# An antibody Fv against a Peribacillus NUMOD4 domain-containing protein

The starting design was an antibody Fv that had no reliably modelled position on its target, a NUMOD4 domain-containing protein from Peribacillus (possibly just one domain of it). Every structure here was computed, and every verdict on binding is a prediction drawn from the modelled interface, with nothing measured.

Target sequence: MRENREEKWYPITGYDQKCDISNFGRVRELRGSSYIDITHVQNAGKSYVYLSKDGKNMLKNIAPLQKRFIKEGE

Starting Fv: VH: QVQLQESGPGLVKPSETLSLTCTVSGGSISSYSWSWIRQPPGKGLEWIGYIYYSGSTYYNPSLKSRVTISVDTAKNQFSLNLNSVTAADTAVYYCARGLTIKTRNGNRIYGLDVWGQGTPVTVSS VL: DIVMTQSPLSLPVTPGEPASMSCRSSQSLQTRNYILFLDWYLQKPGQSPQLLIYLALFQASGVSDRFSGSGSGTNFTLKISRVEAEDVGVYYCMQSRNDSFTFGPGTKVDIK

Binder residues carry H: or L: for the heavy or light chain, and residues without a prefix belong to the target. Numbering runs sequentially along each chain and follows no antibody scheme. Each mutant was built on the best design so far, called the parent, and compared with it.

## CDR-L1 and CDR-H3

Following L:L36→Y in CDR-L1, predicted binding to the target was reduced. Neither the leucine nor the bulkier tyrosine version could be placed with confidence, so there were no contacts to explain the drop. The starting design remained the parent.

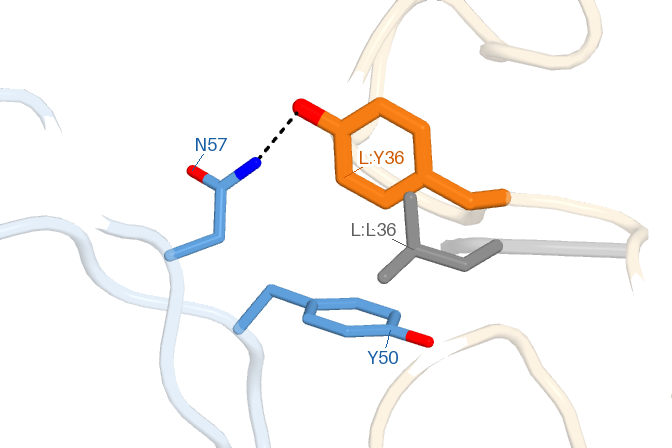
L:L36→Y beside target Y50 and N57, with the old side chain in gray, the new one in orange and target residues in blue. Dashes in these pictures mark polar contacts in a single prediction; the discussion ignores those that don't recur across predictions.

For H:R104→T + L:T31→D, the computed verdict was strongly favorable, and this mutant became the parent. The Fv now had a defined position on the target. Yet H:T104 in CDR-H3 only grazed D37, and L:D31 in CDR-L1 made no lasting contact, so their own interactions hardly explained the gain. Both replacements made the binder less positive, which may have suited a target rich in lysine and arginine, but neither was tested alone.

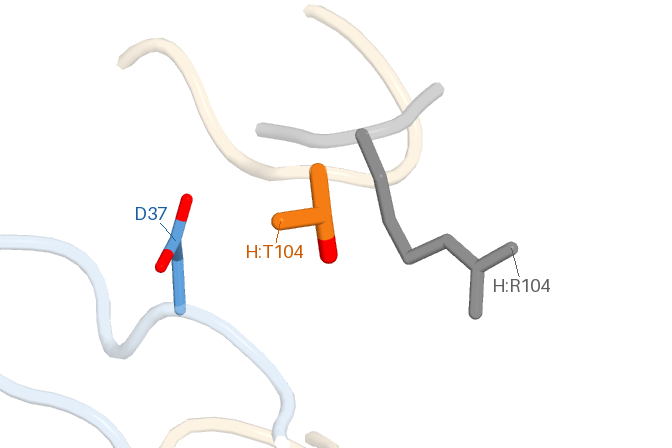
H:R104→T beside target D37.

The H:K102→R + L:Y34→E mutant was expected to bind far less tightly than the parent, and it was dropped. In the parent, H:K102 only brushed T39, whereas L:Y34 lay against Q17, Y50 and S52 and made a backbone hydrogen bond to N57. The mutant no longer settled into a dependable pose. Trading a well-packed ring for a short acid near the target's E29 seemed the likelier cause, though the arginine could have contributed.

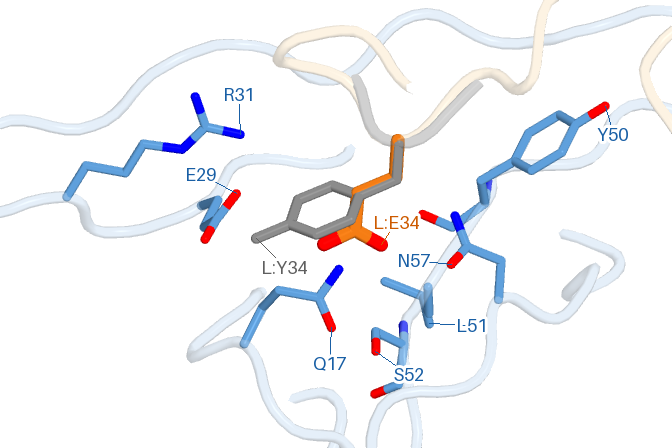
L:Y34→E laid onto the parent's pose, among target residues including Q17, E29, Y50 and N57.

In the modelling, L:N33→S appeared to boost binding greatly, and it was carried forward. The asparagine had rested on T39 and hydrogen bonded to both its side chain and its backbone. Serine kept all of that and also packed against I38. The smaller polar side chain probably let CDR-L1 sit closer to this target loop without giving up hydrogen bonds.

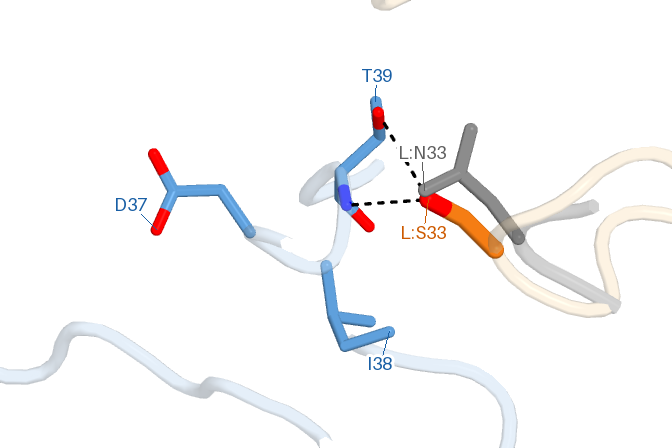
L:N33→S beside target D37, I38 and T39.

## CDR-H2

H:S56→T made predicted binding essentially no different. Neither serine nor threonine held a contact with the target, so the extra methyl group had nothing there to pack against. Elsewhere, L:L57 lost its packing on N57 at no evident cost. The parent kept its serine.

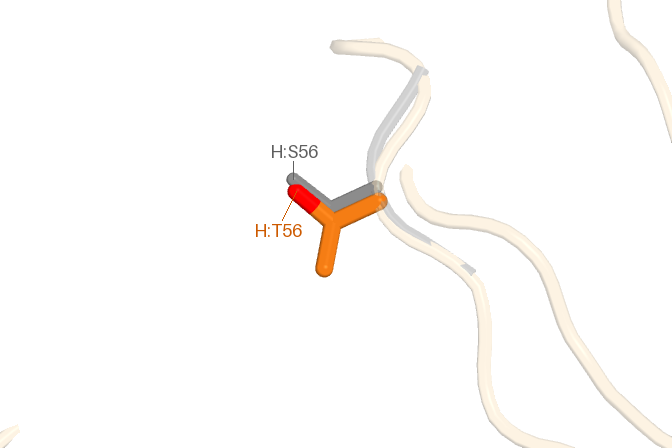
H:S56→T, with no target residue close enough to draw.

## The loops facing target R31, T39 and Y50

Following H:I101→V + L:R32→S + L:S33→N, modelled binding was sharply reduced, and the parent stayed. H:I101 had packed on V41, while the shorter valine only skimmed T39 and V41. L:S32 kept the backbone hydrogen bond to R31 and removed a positive charge beside it. L:N33 still bonded to T39 but lacked the I38 contact, and new packing of L:L36 on Y50 did not compensate. Since serine alone had been strongly preferred at L:33, the return to asparagine probably explained much of the loss.

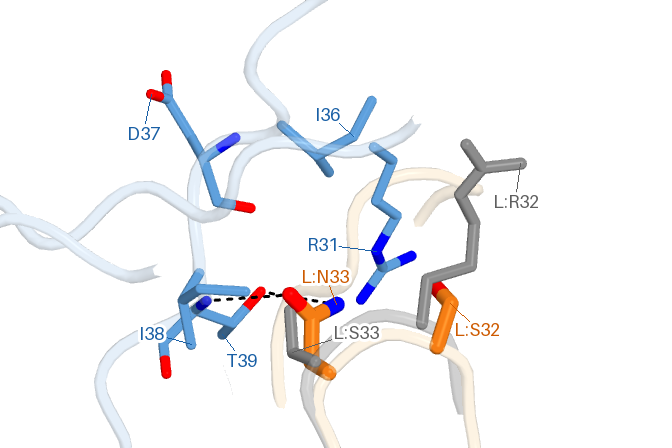
L:S33→N and L:R32→S near target R31 and I36 through T39.

For L:Y34→T, the predicted verdict was strongly unfavorable, so tyrosine was retained. In this parent it packed on Q17 and Y50, hydrogen bonded to E29 and made a backbone hydrogen bond to N57. Threonine did none of this and lay against I38 instead. Its neighbors suffered too: L:S33 lost I38 and its bond to the T39 backbone, and L:I35 lost V41. Gains by L:L36 on Y50 and L:G71 on N57 did not offset that. The short, branched side chain apparently could not span the site, which left the loop poorly seated.

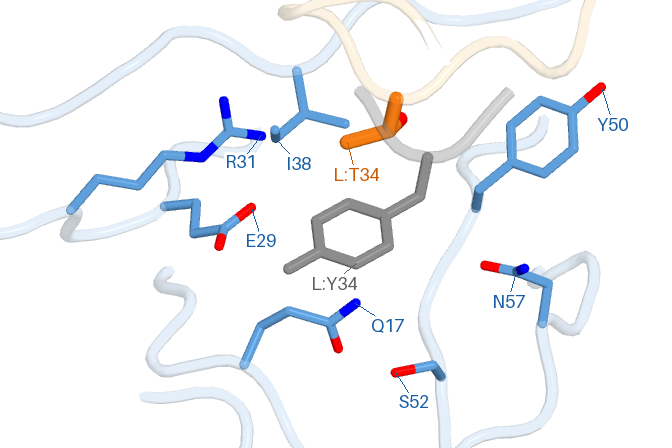
L:Y34→T among target residues including Q17, E29, I38, Y50 and N57.

## CDR-H3 along target T39 to Q42

The H:L99→I + H:T100→K + H:Y110→G mutant was predicted to bind more tightly than the parent, and it took over that role. None of these positions held a steady target contact before or after. The changes appeared elsewhere in the loop: H:K102 gained packing and a backbone-to-backbone hydrogen bond with Q42, H:T103 gained packing on T39, and H:I101 let go of V41. Together, the replacements may have reshaped CDR-H3 so that its main chain could pair with the target strand, but their individual shares were unknown.

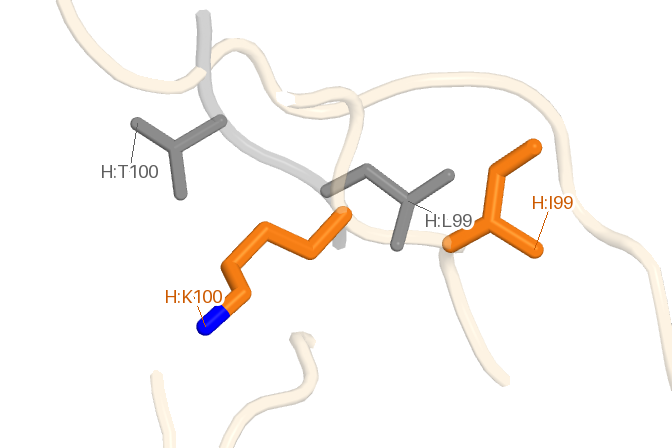
H:L99→I and H:T100→K, with no target residue near enough to draw.

By the calculations, H:N105→K + L:A56→G appeared to be neutral, and it was not adopted. Lysine packed on T39 as asparagine had, and L:56 in CDR-L2 made no stable contact as either alanine or glycine. The T39 contact seemed to accept either polar side chain.

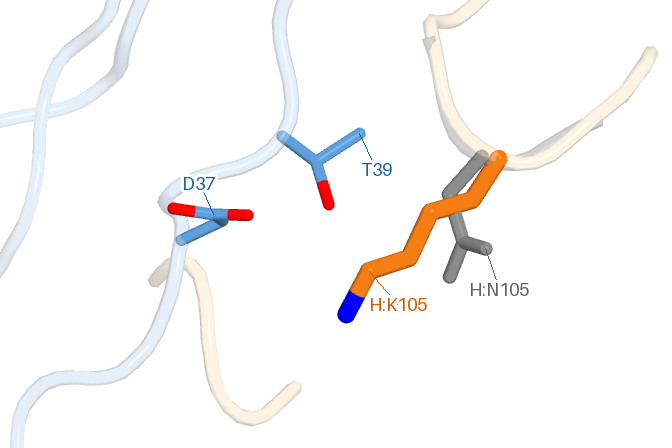
H:N105→K beside target D37 and T39.

## The light chain around target E29, Y50 and N57

L:Q30→I + L:Y34→L + L:L36→V made predicted binding much weaker, and it was discarded. Isoleucine could not reproduce the hydrogen bond from L:Q30 to N57. Leucine at L:34 left the Q17, E29 and Y50 site for I36 and I38, while valine at L:36 kept Y50 but lost N57. The bonds from L:R32 to R31 and from L:S33 to the T39 backbone also disappeared. All three replacements thinned the contact with N57, so the blame could not be pinned on one.

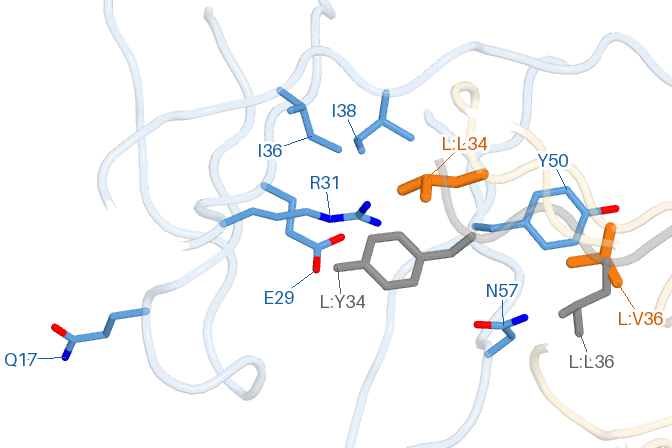
L:Y34→L and L:L36→V among target residues including E29, I36, I38, Y50 and N57.

Following L:R32→G + L:Y34→R, computed binding was essentially unaltered, and the parent was kept. Glycine preserved the backbone hydrogen bond to R31, which needed no side chain. Arginine at L:34 packed on Q17 and Y50, formed a salt bridge with E29 and bonded to the Y50 backbone. However, it put a positive charge near R31 just as the one at L:32 was removed. L:G71 also changed how it bonded to N57, and L:S72 lost its bond to the G55 backbone. The gains and losses plausibly cancelled.

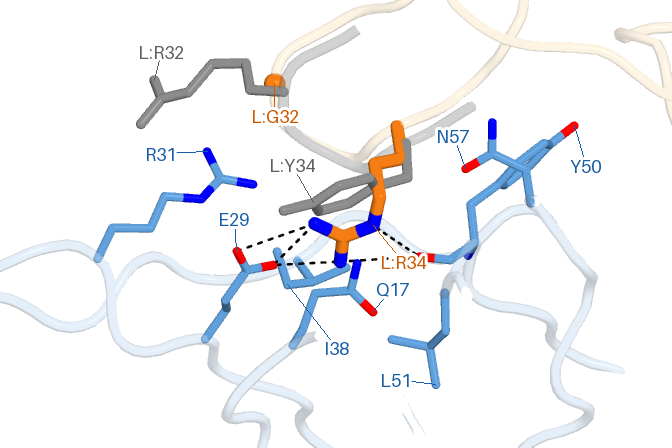
L:Y34→R and L:R32→G among target residues including Q17, E29, R31 and Y50.

For L:F58→G, the modelled verdict was strongly unfavorable, and phenylalanine stayed. This CDR-L2 ring had packed across V41, N43, Y48, Y50 and L59, a largely hydrophobic and aromatic patch on the target's strands. Glycine held on to none of them. Losing that cover was the most likely cause of the drop.

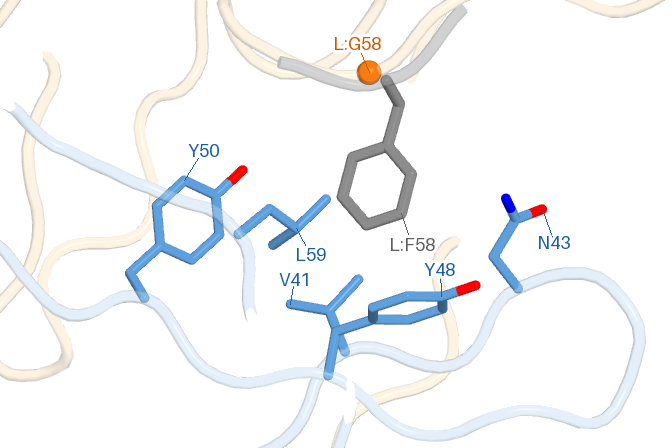
L:F58→G against target V41, N43, Y48, Y50 and L59.

The H:N105→K + L:Y34→W mutant was expected to bind about as well as the parent, which it did not displace. Tryptophan kept the packing on Q17 and Y50 and the hydrogen bonds to E29 and N57, and it packed on S52 in place of E29. Like tyrosine, it offered a broad ring with a hydrogen bond donor. H:K105 again rested on T39, while H:T103 lost V41.

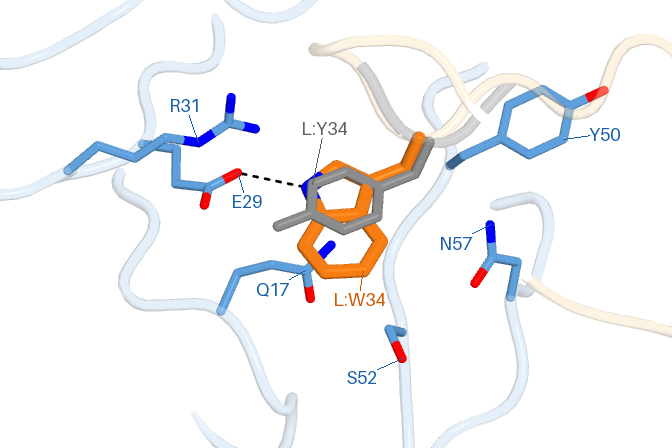
L:Y34→W among target Q17, E29, R31, Y50, S52 and N57.

In the predictions, H:N105→F + L:L36→F + L:L57→F appeared to compromise binding severely, and it was rejected. In the parent, H:N105 touched T39, both leucines packed on Y50 and N57, and L:L57 also reached M58 and L59. The mutant could not be docked with any certainty. Two rigid rings may have overcrowded the space around Y50 and N57, in keeping with the earlier tyrosine at L:36, but no contacts were available to confirm it.

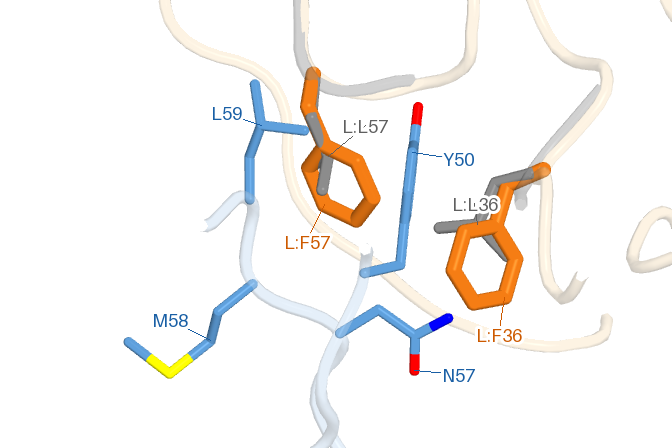
L:L57→F and L:L36→F laid onto the parent's pose, beside target Y50, N57, M58 and L59.

L:R32→K + L:Y34→R made little difference to predicted binding, so the parent stood. Lysine kept the backbone bond to R31. Arginine at L:34 again packed on Q17 and Y50 and paired with E29, while sitting close to the like-charged R31. The same changes at L:G71 and L:S72 recurred, suggesting that they came from the shared arginine.

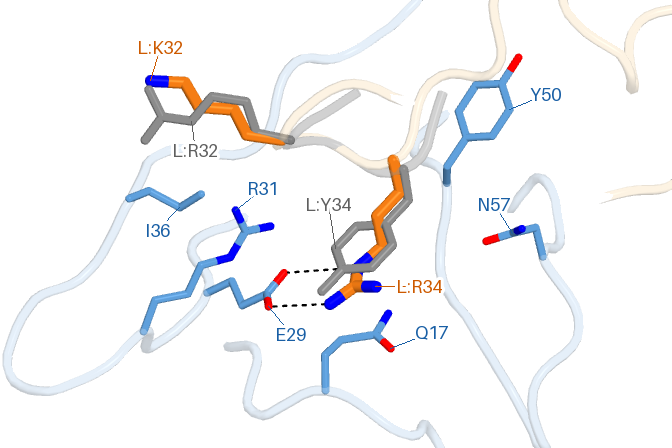
L:Y34→R and L:R32→K among target residues including Q17, E29, R31 and Y50.

Following L:Y34→H + L:L36→V + L:F58→M, predicted binding was greatly reduced, and the mutant was set aside. Histidine hydrogen bonded to E29 and R31 and packed on E29, Y50, L51 and S52, but gave up Q17 and the backbone bond to N57. Valine scarcely reached Y50 and N57, and methionine kept the phenylalanine's partners except Y50. L:G71 also lost its main-chain pairing with N57. Several losses around Y50 and N57 probably added up.

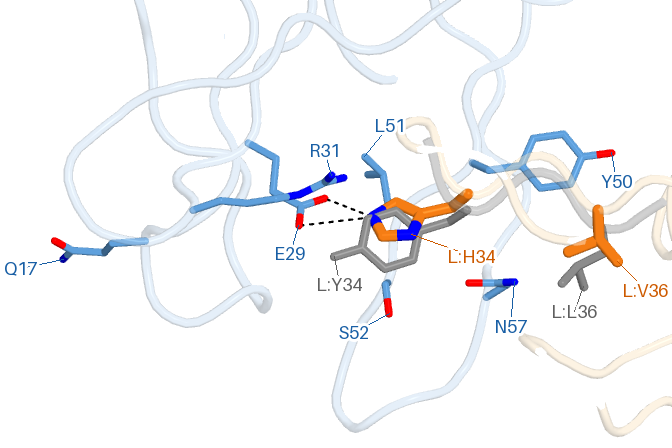
L:Y34→H and L:L36→V among target residues including E29, R31, Y50 and N57.

## The whole interface

The best design carried H:L99→I + H:T100→K + H:R104→T + H:Y110→G + L:T31→D + L:N33→S. It was predicted to bind far better than the start, with a confidently modelled interface.

Final Fv: VH: QVQLQESGPGLVKPSETLSLTCTVSGGSISSYSWSWIRQPPGKGLEWIGYIYYSGSTYYNPSLKSRVTISVDTAKNQFSLNLNSVTAADTAVYYCARGIKIKTTNGNRIGGLDVWGQGTPVTVSS VL: DIVMTQSPLSLPVTPGEPASMSCRSSQSLQDRSYILFLDWYLQKPGQSPQLLIYLALFQASGVSDRFSGSGSGTNFTLKISRVEAEDVGVYYCMQSRNDSFTFGPGTKVDIK

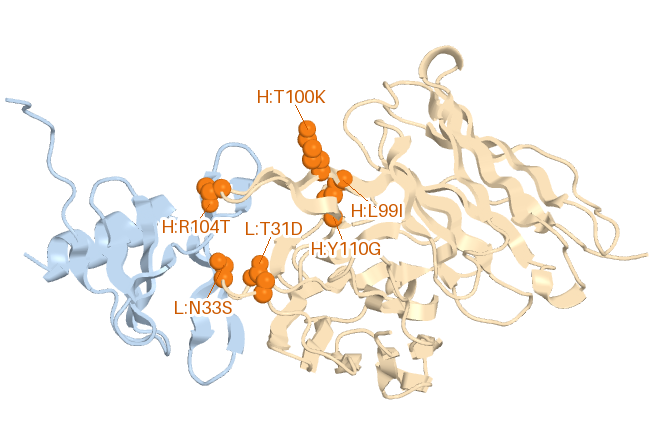
The final complex, with the target in pale blue, the binder in pale orange and side chains that differ from the start as orange spheres.

The predictions favored a light chain fitted closely around Y50 and N57, with phenylalanine at L:58 covering the hydrophobic patch, leucines at L:36 and L:57, and L:Q30 bonding to N57. At L:34 they favored a long side chain that could pack on both Q17 and Y50 while donating a hydrogen bond to E29. Tyrosine did so, as did tryptophan and arginine in their paired mutants. At L:33 they favored a small serine against I38 and T39.

In CDR-H3, the favored arrangement paired the backbones of H:K102 and H:T104 with Q42 and H40, and residues outside the contact surface seemed to help shape the loop. H:56 and L:56 tolerated small changes, H:105 accepted lysine, and L:32 accepted glycine or lysine.

The clearest things to avoid were threonine at L:34, asparagine at L:33 and glycine at L:58. On evidence mostly from combined replacements, the predictions also disfavored glutamate, leucine or histidine at L:34, valine at L:36, and aromatic rings at L:36 or L:57.